Tuning a nanobody against an Actinomycetes heme-degrading domain protein

A phenylalanine in a loop near the target's C-terminus lay at the heart of this site, surrounded by the nanobody's framework and CDR side chains. The target was a heme-degrading domain-containing protein from Actinomycetes. Its structures with the binder, and the effect of every swap, were computed rather than measured.

Target: MARPEPTYTIEQLESEPVFDVPAFARDDATRLGEIAVAVIREWDRNLAVDIHIGDELAYRAQLGTTGQRNADVIQGKRLVAKKFGHSSLLARLKKDADPSIADGLDDSYKFWGGCIPIFVNGDLVATITTSGEPDVVDHEAAAEAVRRYLGEVAQRHDFVGASAGHPLAKR

Starting nanobody: QVQLQESGGGLVQAGGSLRLSCAASGNISSINVMGWYRQAPGKEREFVAGIIFEFTFYADSVKGRFTISRDNAKNTVYLQMNSLKPEDTAVYYCAALRLGTLEKYWGQGTQVTVSS

Here is the predicted structure of the unmutated complex.
């Protein structure tokens, strides 16, 4: 299946909801990782995904043609997302518009999409990061996993009612 | 610091339709979830429909008849209510949830009355 490559603008990325949750521990990282793997398989992508809590790896999957080289790229994307407090794709688009935002940063900072920071009560505590396709595709898969996971959080807290015996209404 | 303003309630005959709106304002940048609850006289407030991003959720009693949608640019949620029944008569409340803190916000409610 030939899923089309997405396009993004700064405005679109700035309007995406912040990944802010009441808690994020190792079991949460496992669940988010499982969702990410499902997205990657459904979309037939060659993506690696890492979830870190702080600097510790809490989940890793390397699907399709991905491997250790993707893990190295993932670290560089994380440096960017953690520095700017938003997705590494938004940082790349901002850098495209104003290269000076990268002044003073060395080559370990990879301004490529695929990393989304995870906040607990406003504090950045974790990241989800993908690598292996064009950077907009990496970001799209991570963002879809985030949206599905946040849907599960909303159901868990009973706000969206008891009718949710199935996964989210959209697959 | 979140304000929810409902509109669109009223009196309608059974089988008819109404569309409710809920505009959100104030400190809404981290509001993730919005939805509708209702309370009939002598009953507890019950969930009707909810939306987070593109995902929608419905109480069993309204599935297939009600549709929730969201206009992110206007920070507005809609409830399209079709094939209305007398048992849908209630005050309908807009609700919002901030997932990071689990704080819930409520509108003041709009009356929907379905006559036979």
């Amino acid at each position: 299946m030939a899923r089309p490559e997405p396009t993004y603008t700064i405005e679109q990325l700035e309007s995406e909801p912040v990944f802010d949750v009441p808690a994020f521990a190792r079991d949460d990282a496992t669940r988010l990782g499982e969702i990410a793997v499902a997205v990657i398989r459904e979309w037939d992508r060659n993506l690696a995904v890492d979830i870190h809590i702080g600097d510790e790896l809490a989940y890793r999957a390397q699907l399709g043609t991905t491997g250790q080289r993707n893990a190295d790229v993932i670290q560089g994307k994380r440096l960017v997302a953690k520095k700017f407090g938003h997705s590494s794709l938004l940082a790349r688009l901002k850098k495209d518009a104003d290269p000076s935002i990268a002044d003073g940063l060395d080559d370990s900072y990879k301004f490529w999409g695929g990393c989304i920071p995870i906040f607990v009560n406003g504090d950045l505590v974790a990241t989800i990061t993908t690598s292996g396709e064009p950077d907009v595709v990496d970001h799209e898969a991570a963002a879809e996993a985030v949206r599905r996971y946040l849907g599960e959080v909303a159901q868990r807290h009973d706000f969206v009612g008891a009718s949710a015996g199935h996964p989210l209404a959209k697959r | 610091q979140v304000q929810l303003q409902e509109s669109g309630g009223g009196l309608v005959q059974a089988g008819g339709s109404l569309r409710l709106s809920c505009a959100a304002s104030g400190n809404i940048s981290s509001i993730n979830v919005m939805g509708w609850y209702r309370q009939a006289p002598g009953k507890e407030r019950e969930f009707v429909a909810g939306i987070i991003f593109e995902f929608t959720f419905y109480a069993d009693s309204v599935k297939g008849r009600f549709t929730i949608s969201r206009d992110n640019a206007k920070n507005t949620v809609y409830l399209q209510m079709n094939s209305l029944k007398p048992e849908d008569t209630a005050v309908y409340y807009c609700a919002a949830l901030r997932l990071g803190t689990l704080e819930k916000y409520w509108g003041q409610g709009t009356q929907v009355t379905v006559s036979s």

Numbering runs sequentially along each chain, with no antibody scheme. The phenylalanine was target F159, met by binder V33, Y37, F47, A95, L97 and K104. CDR2 lay along the target helix carrying R147 and L150.

As a result of F to I at position 55, L to P at 99 and G to T at 100, predicted affinity fell sharply. Binder F55 had rested against target R147, R148 and L168, and binder L99 against target L150, V153 and A154. The variant could not be placed reliably. Proline may have distorted CDR3, but no swap could be singled out, and all were dropped.

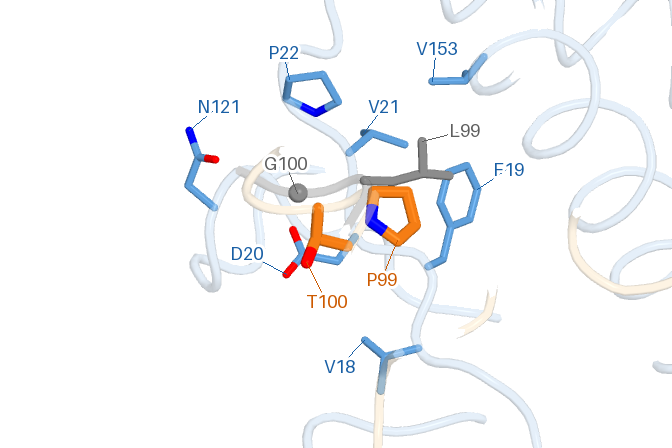
L to P at 99 and G to T at 100, overlaid on the earlier pose near target D20, P22 and V153, with old side chains gray, new ones orange and target residues blue. Here and below, any dashes link polar atoms that lie close in one sampled model; the text goes by what most predictions agree on, which may be fewer bonds.

With I to S at position 31, modelled binding improved. The CDR1 isoleucine had no consistent partner, whereas serine hydrogen-bonded to the backbone of target V18, and the binder shifted. A small polar side chain probably suited this exposed backbone. This became the best design so far.

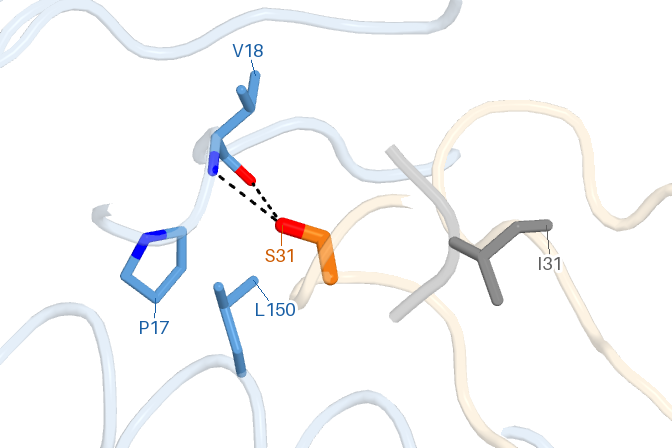
I to S at 31 beside target P17, V18 and L150, with the old binder overlaid on the new pose.

Predicted engagement by the variant with F to Y at position 55 and G to A at 100 waned greatly. Tyrosine kept target R148 but lost R147 and G151. Alanine traded a backbone hydrogen bond with target D20 for simple contact, and binder L99 slipped off target V153. The added hydroxyl may have fitted poorly against the helix. Neither swap was kept.

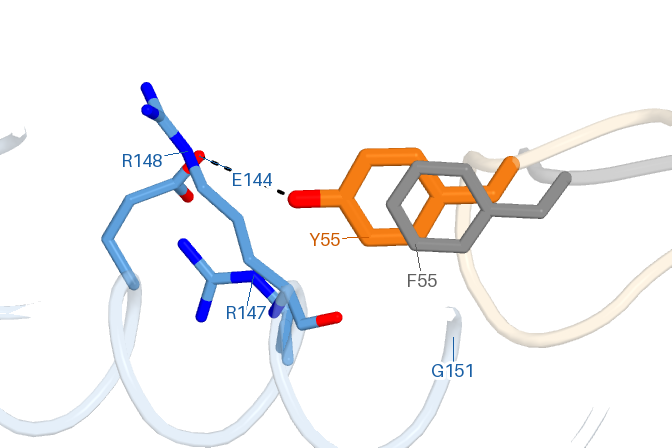
F to Y at 55 near target R147, R148 and G151.

Together, G to A at position 100, L to R at 102 and K to R at 104 were predicted to strengthen binding. Alanine again lay against target D20. Binder R102 retained target P22 but not H157, while R104 reached target F159, which the lysine no longer steadily touched. Arginine's flat end can lie against an aromatic ring, which may have helped. All three were carried forward, and alanine's presence here cast more suspicion on the earlier tyrosine.

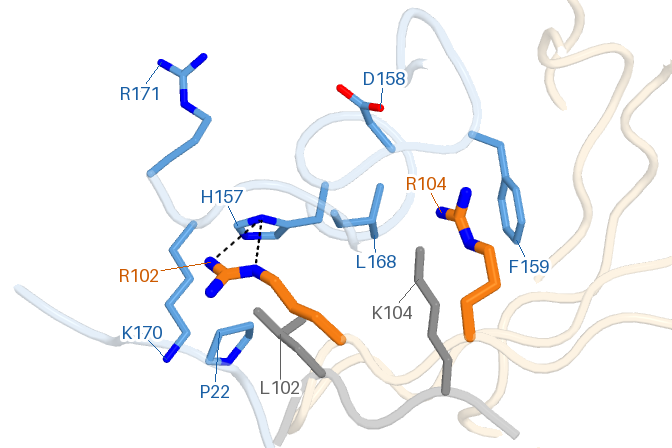
K to R at 104 and L to R at 102 near target P22, H157, D158 and F159.

After N to I at position 32 and F to N at 55, the binder showed a predicted gain over the best design so far. Neither residue at 32 had a steady partner. Binder N55 replaced contacts with target R147 and R148 with a hydrogen bond to the R147 backbone and contact with G151. The pose moved, binder S29 and S31 paired their backbones with target V18, and binder F53 reached target F19. Losing the ring plausibly let the binder settle differently, though the swaps were not separated. Both stayed.

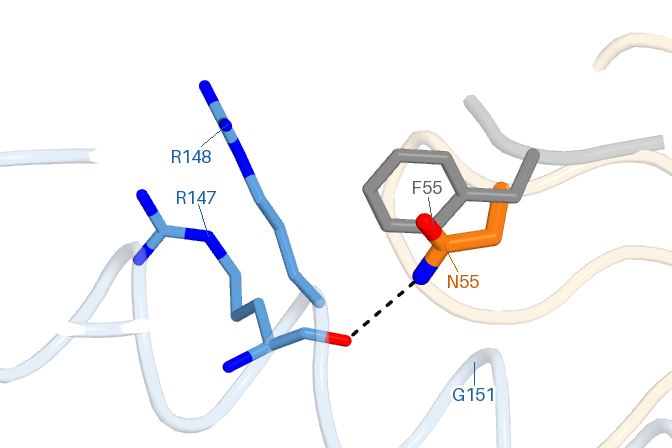
F to N at 55 beside target R147, R148 and G151.

As a result of E to D at position 54 and A to R at 100, computed affinity dropped steeply. The shorter aspartate escaped the like charge of target E144 but found no partner. Arginine formed a salt bridge with target D20 and touched N121, giving up alanine's contact with V21. These seemingly favorable charge changes did not explain the loss, and the pair was discarded.

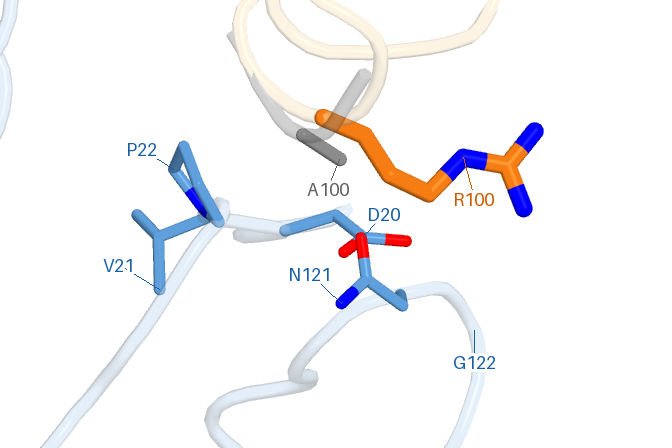
A to R at 100 near target D20, V21 and N121.

With S to G at position 29, A to I at 100 and R to Y at 104, modelled binding weakened greatly. Where binder R104 had only grazed the target, tyrosine bonded to the D158 backbone and touched H166. However, binder I100 lost target V21, the backbone pairing of positions 29 and 31 with target V18 vanished, and binder I52 and F53 lost target L150 and F19, respectively. Glycine may have loosened CDR1. None was retained.

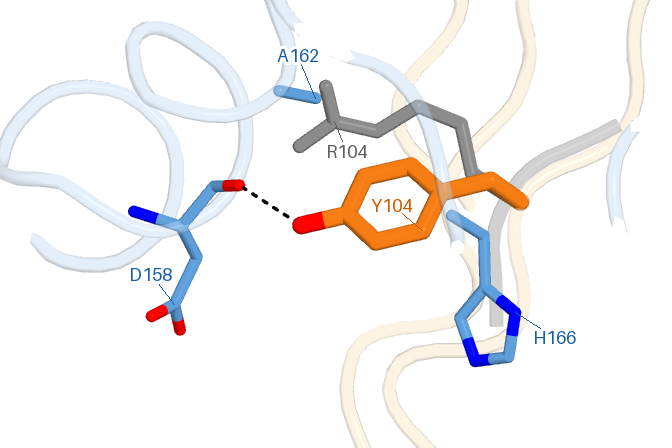
R to Y at 104 near target D158 and H166, with the old binder overlaid on the new pose.

Predicted engagement by the variant with A to G at position 100 persisted essentially unchanged. Glycine exchanged alanine's contacts with target D20 and V21 for a backbone hydrogen bond to D20, apparently an even trade. Alanine stayed, although this suggested that its earlier gain owed more to the accompanying arginines.

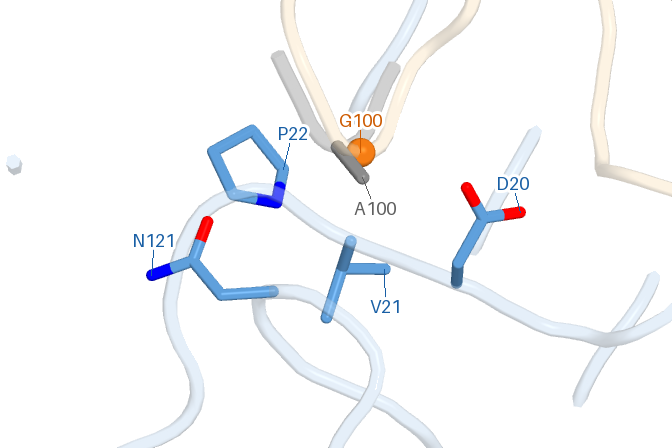
A to G at 100 beside target D20, V21 and P22.

Combining S to A at position 29, F to L at 53 and E to N at 54 was predicted to weaken binding severely. Binder F53 had spanned target P17, F19, R147 and L150, but leucine reached only P17 and R147. Binder A29 and N54 scarcely met the target, CDR1's backbone pairing with target V18 disappeared, and CDR3 lost contacts with target L150 and V21. The ring may have been needed to bridge loop and helix. The set was dropped.

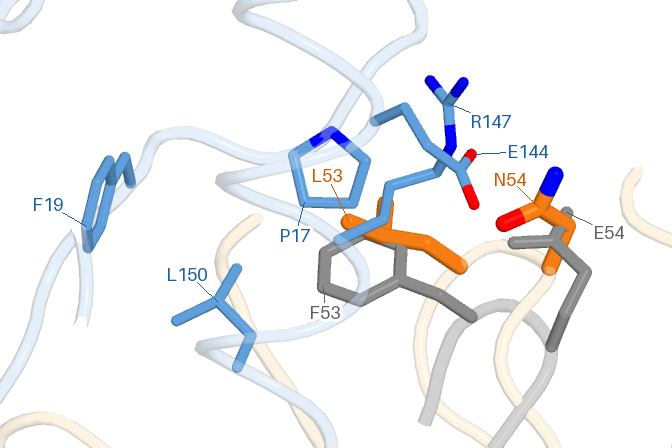
F to L at 53 and E to N at 54 near target P17, F19, E144, R147 and L150.

After S to E at position 31, the binder showed a large predicted loss in affinity. Serine had bonded to the target V18 backbone through both its own backbone and its hydroxyl, while glutamate merely brushed P17, V18 and D20. Binder S29 and F53 also let go of target V18 and F19. Glutamate was probably too long, with an unwelcome charge beside target D20. Serine remained.

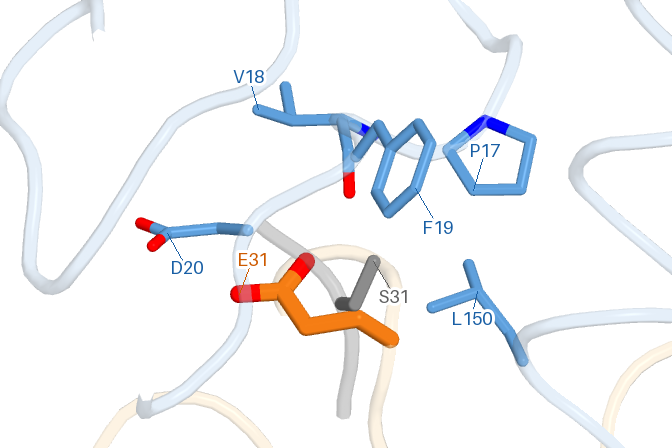
S to E at 31 near target P17, V18 and D20.

As a result of S to H at position 30, F to H at 53 and R to N at 104, predicted affinity decreased. Positions 30 and 104 made little contact before or after, but the smaller, more polar ring at 53 kept only target R147. The binder shifted, bringing its I32 against target P17, V18 and L150 while CDR1's hydrogen bonds to V18 broke. That new packing apparently could not compensate, and the swaps were set aside.

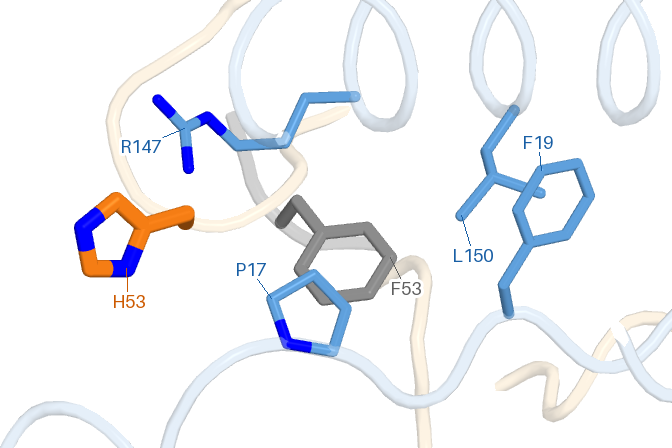
F to H at 53 near target P17, F19, R147 and L150.

With S to I at position 31 and R to L at 102, both reversions, modelled binding became much weaker. Leucine regained firm contact with target P22 and H157, but isoleucine lost serine's bonds to target V18. In the altered pose, binder I32 reached target P17 and L150, while binder N55 left target R147 and G151. The earlier single swaps at 31 made isoleucine the likelier cause. Neither reversion was kept.

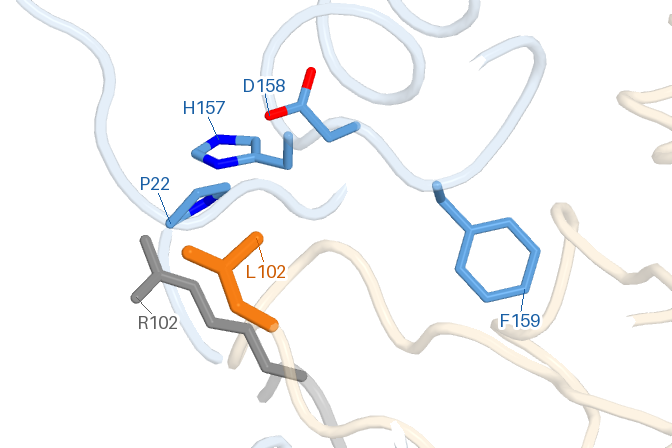
R to L at 102 near target P22, H157 and D158.

Predicted engagement by the variant with L to E at position 97 intensified. Leucine had simply leaned on target F159. Glutamate preserved that contact and added a hydrogen bond to target H157, while binder F57 gained target G151. The added bond seemingly outweighed the like charge of nearby target D158. This became the best design so far.

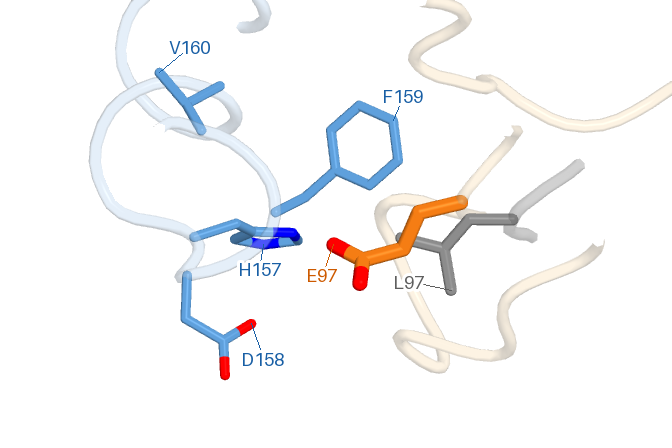
L to E at 97 beside target H157, D158 and F159.

Together, S to Y at position 31, E to R at 54 and N to G at 55 were predicted to weaken binding drastically, leaving no dependable pose. Binder S31 had been bonding to target V18 and D20, E54 had a salt bridge with target R147, and N55 held the R147 backbone. Bulk at 31 or a positive charge facing R147 could each have hurt. All were discarded.

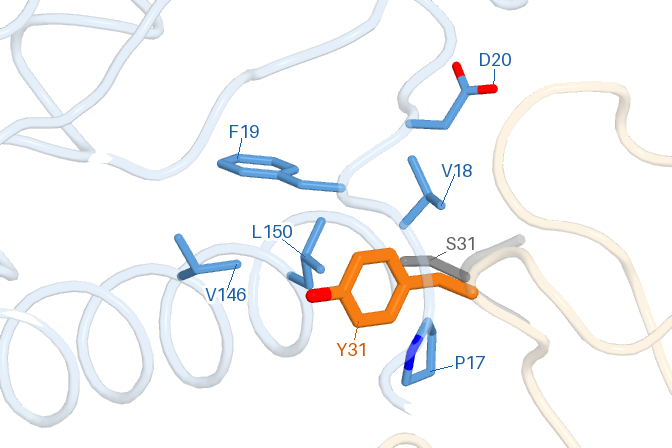
S to Y at 31 near target P17, V18, F19 and D20.

After E to P at position 97, the binder showed a steep predicted loss and no trustworthy placement. Proline could not supply glutamate's hydrogen bond to target H157. Since leucine had worked reasonably without that bond, strain in the CDR3 backbone seemed the better explanation. Glutamate stayed.

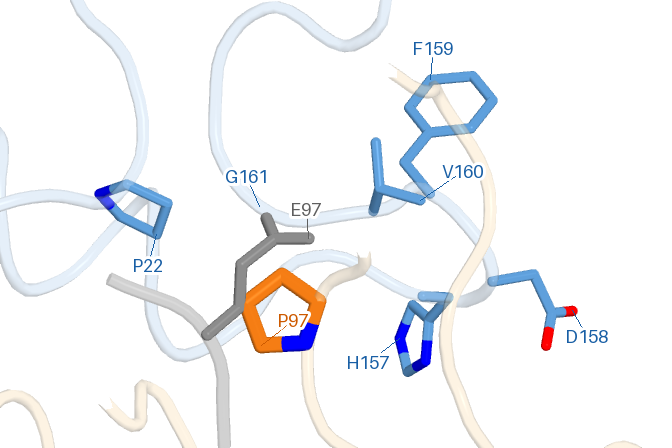
E to P at 97 near target H157, D158 and F159.

As a result of S to T at position 30 and A to G at 100, computed affinity declined. Threonine pressed against target D20, which serine had only skimmed, and glycine again traded side-chain contacts for a backbone bond to D20. Glycine had been neutral in an earlier background, so crowding by threonine was a reasonable suspicion. Both were dropped.

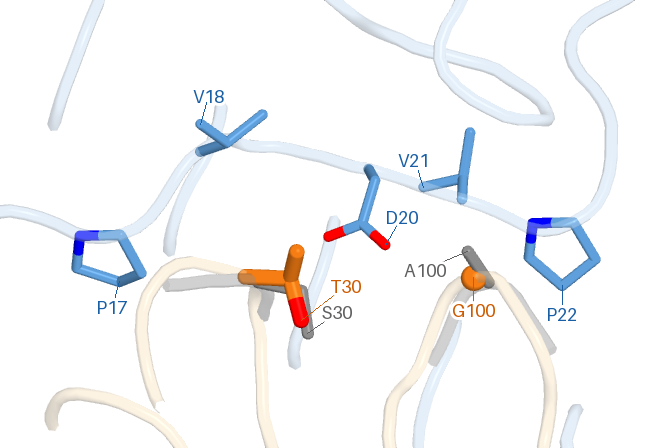
A to G at 100 and S to T at 30 near target V18, D20 and V21.

With A to I at position 96, A to H at 100 and R to D at 102, modelled binding weakened greatly, and the pose became too uncertain to read. Binder A96 had lain at the edge of target F159, A100 against target D20 and V21, and R102 against target H157. Added bulk, or an acid near target D158, may have been responsible. None was carried forward.

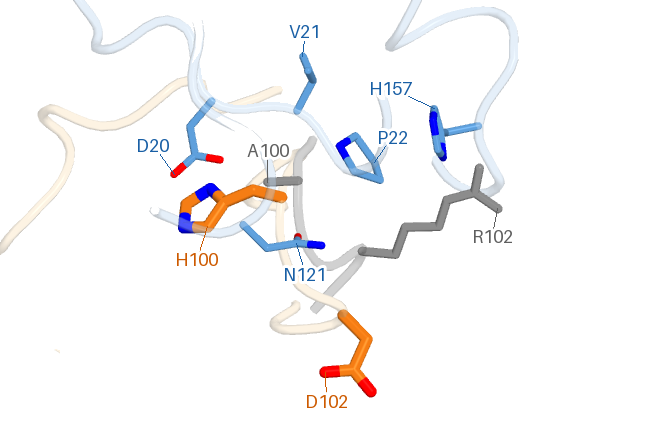
A to H at 100 and R to D at 102 near target D20, V21, P22 and H157.

The overall best was the design that introduced E97, which also carried S31, I32, N55, A100, R102 and R104. It had a confidently modelled interface and was predicted to bind far better than the start.

Final nanobody: QVQLQESGGGLVQAGGSLRLSCAASGNISSSIVMGWYRQAPGKEREFVAGIIFENTFYADSVKGRFTISRDNAKNTVYLQMNSLKPEDTAVYYCAAERLATRERYWGQGTQVTVSS

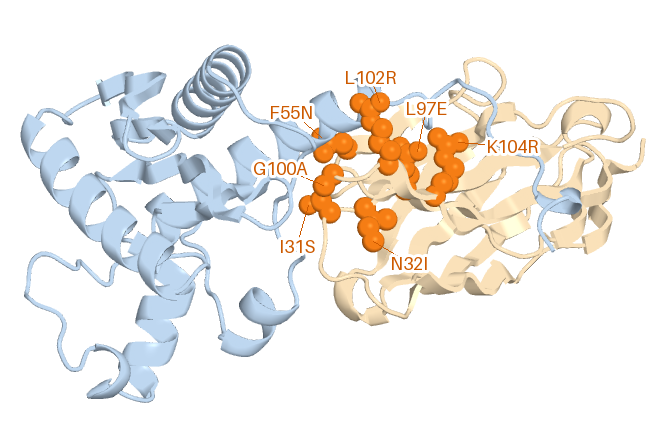
The whole final complex, with the target pale blue, the binder pale orange and side chains that differ from the start as orange spheres.

For this target, the predictions favored enclosing F159 with binder V33, Y37, A95, E97 and R104, with E97 also bonding to target H157 and R104 pairing with target D158. They favored small polar residues at binder 29 and 31 along the target V18 backbone, with serine at 31 supported most directly. Against the target helix, the best design used F53 to bridge to target P17 and F19, E54 and N55 to hold R147, and nonpolar F57 and L99 around L150 to A154, though these were never tested singly.

Binder position 100 did best with glycine or alanine, as every larger residue appeared only in poorer designs. The predictions argued against proline at 97, bulk or negative charge at 31, and probably a smaller side chain at 53. New contacts elsewhere did not make up for losing CDR1's hydrogen bonds to target V18.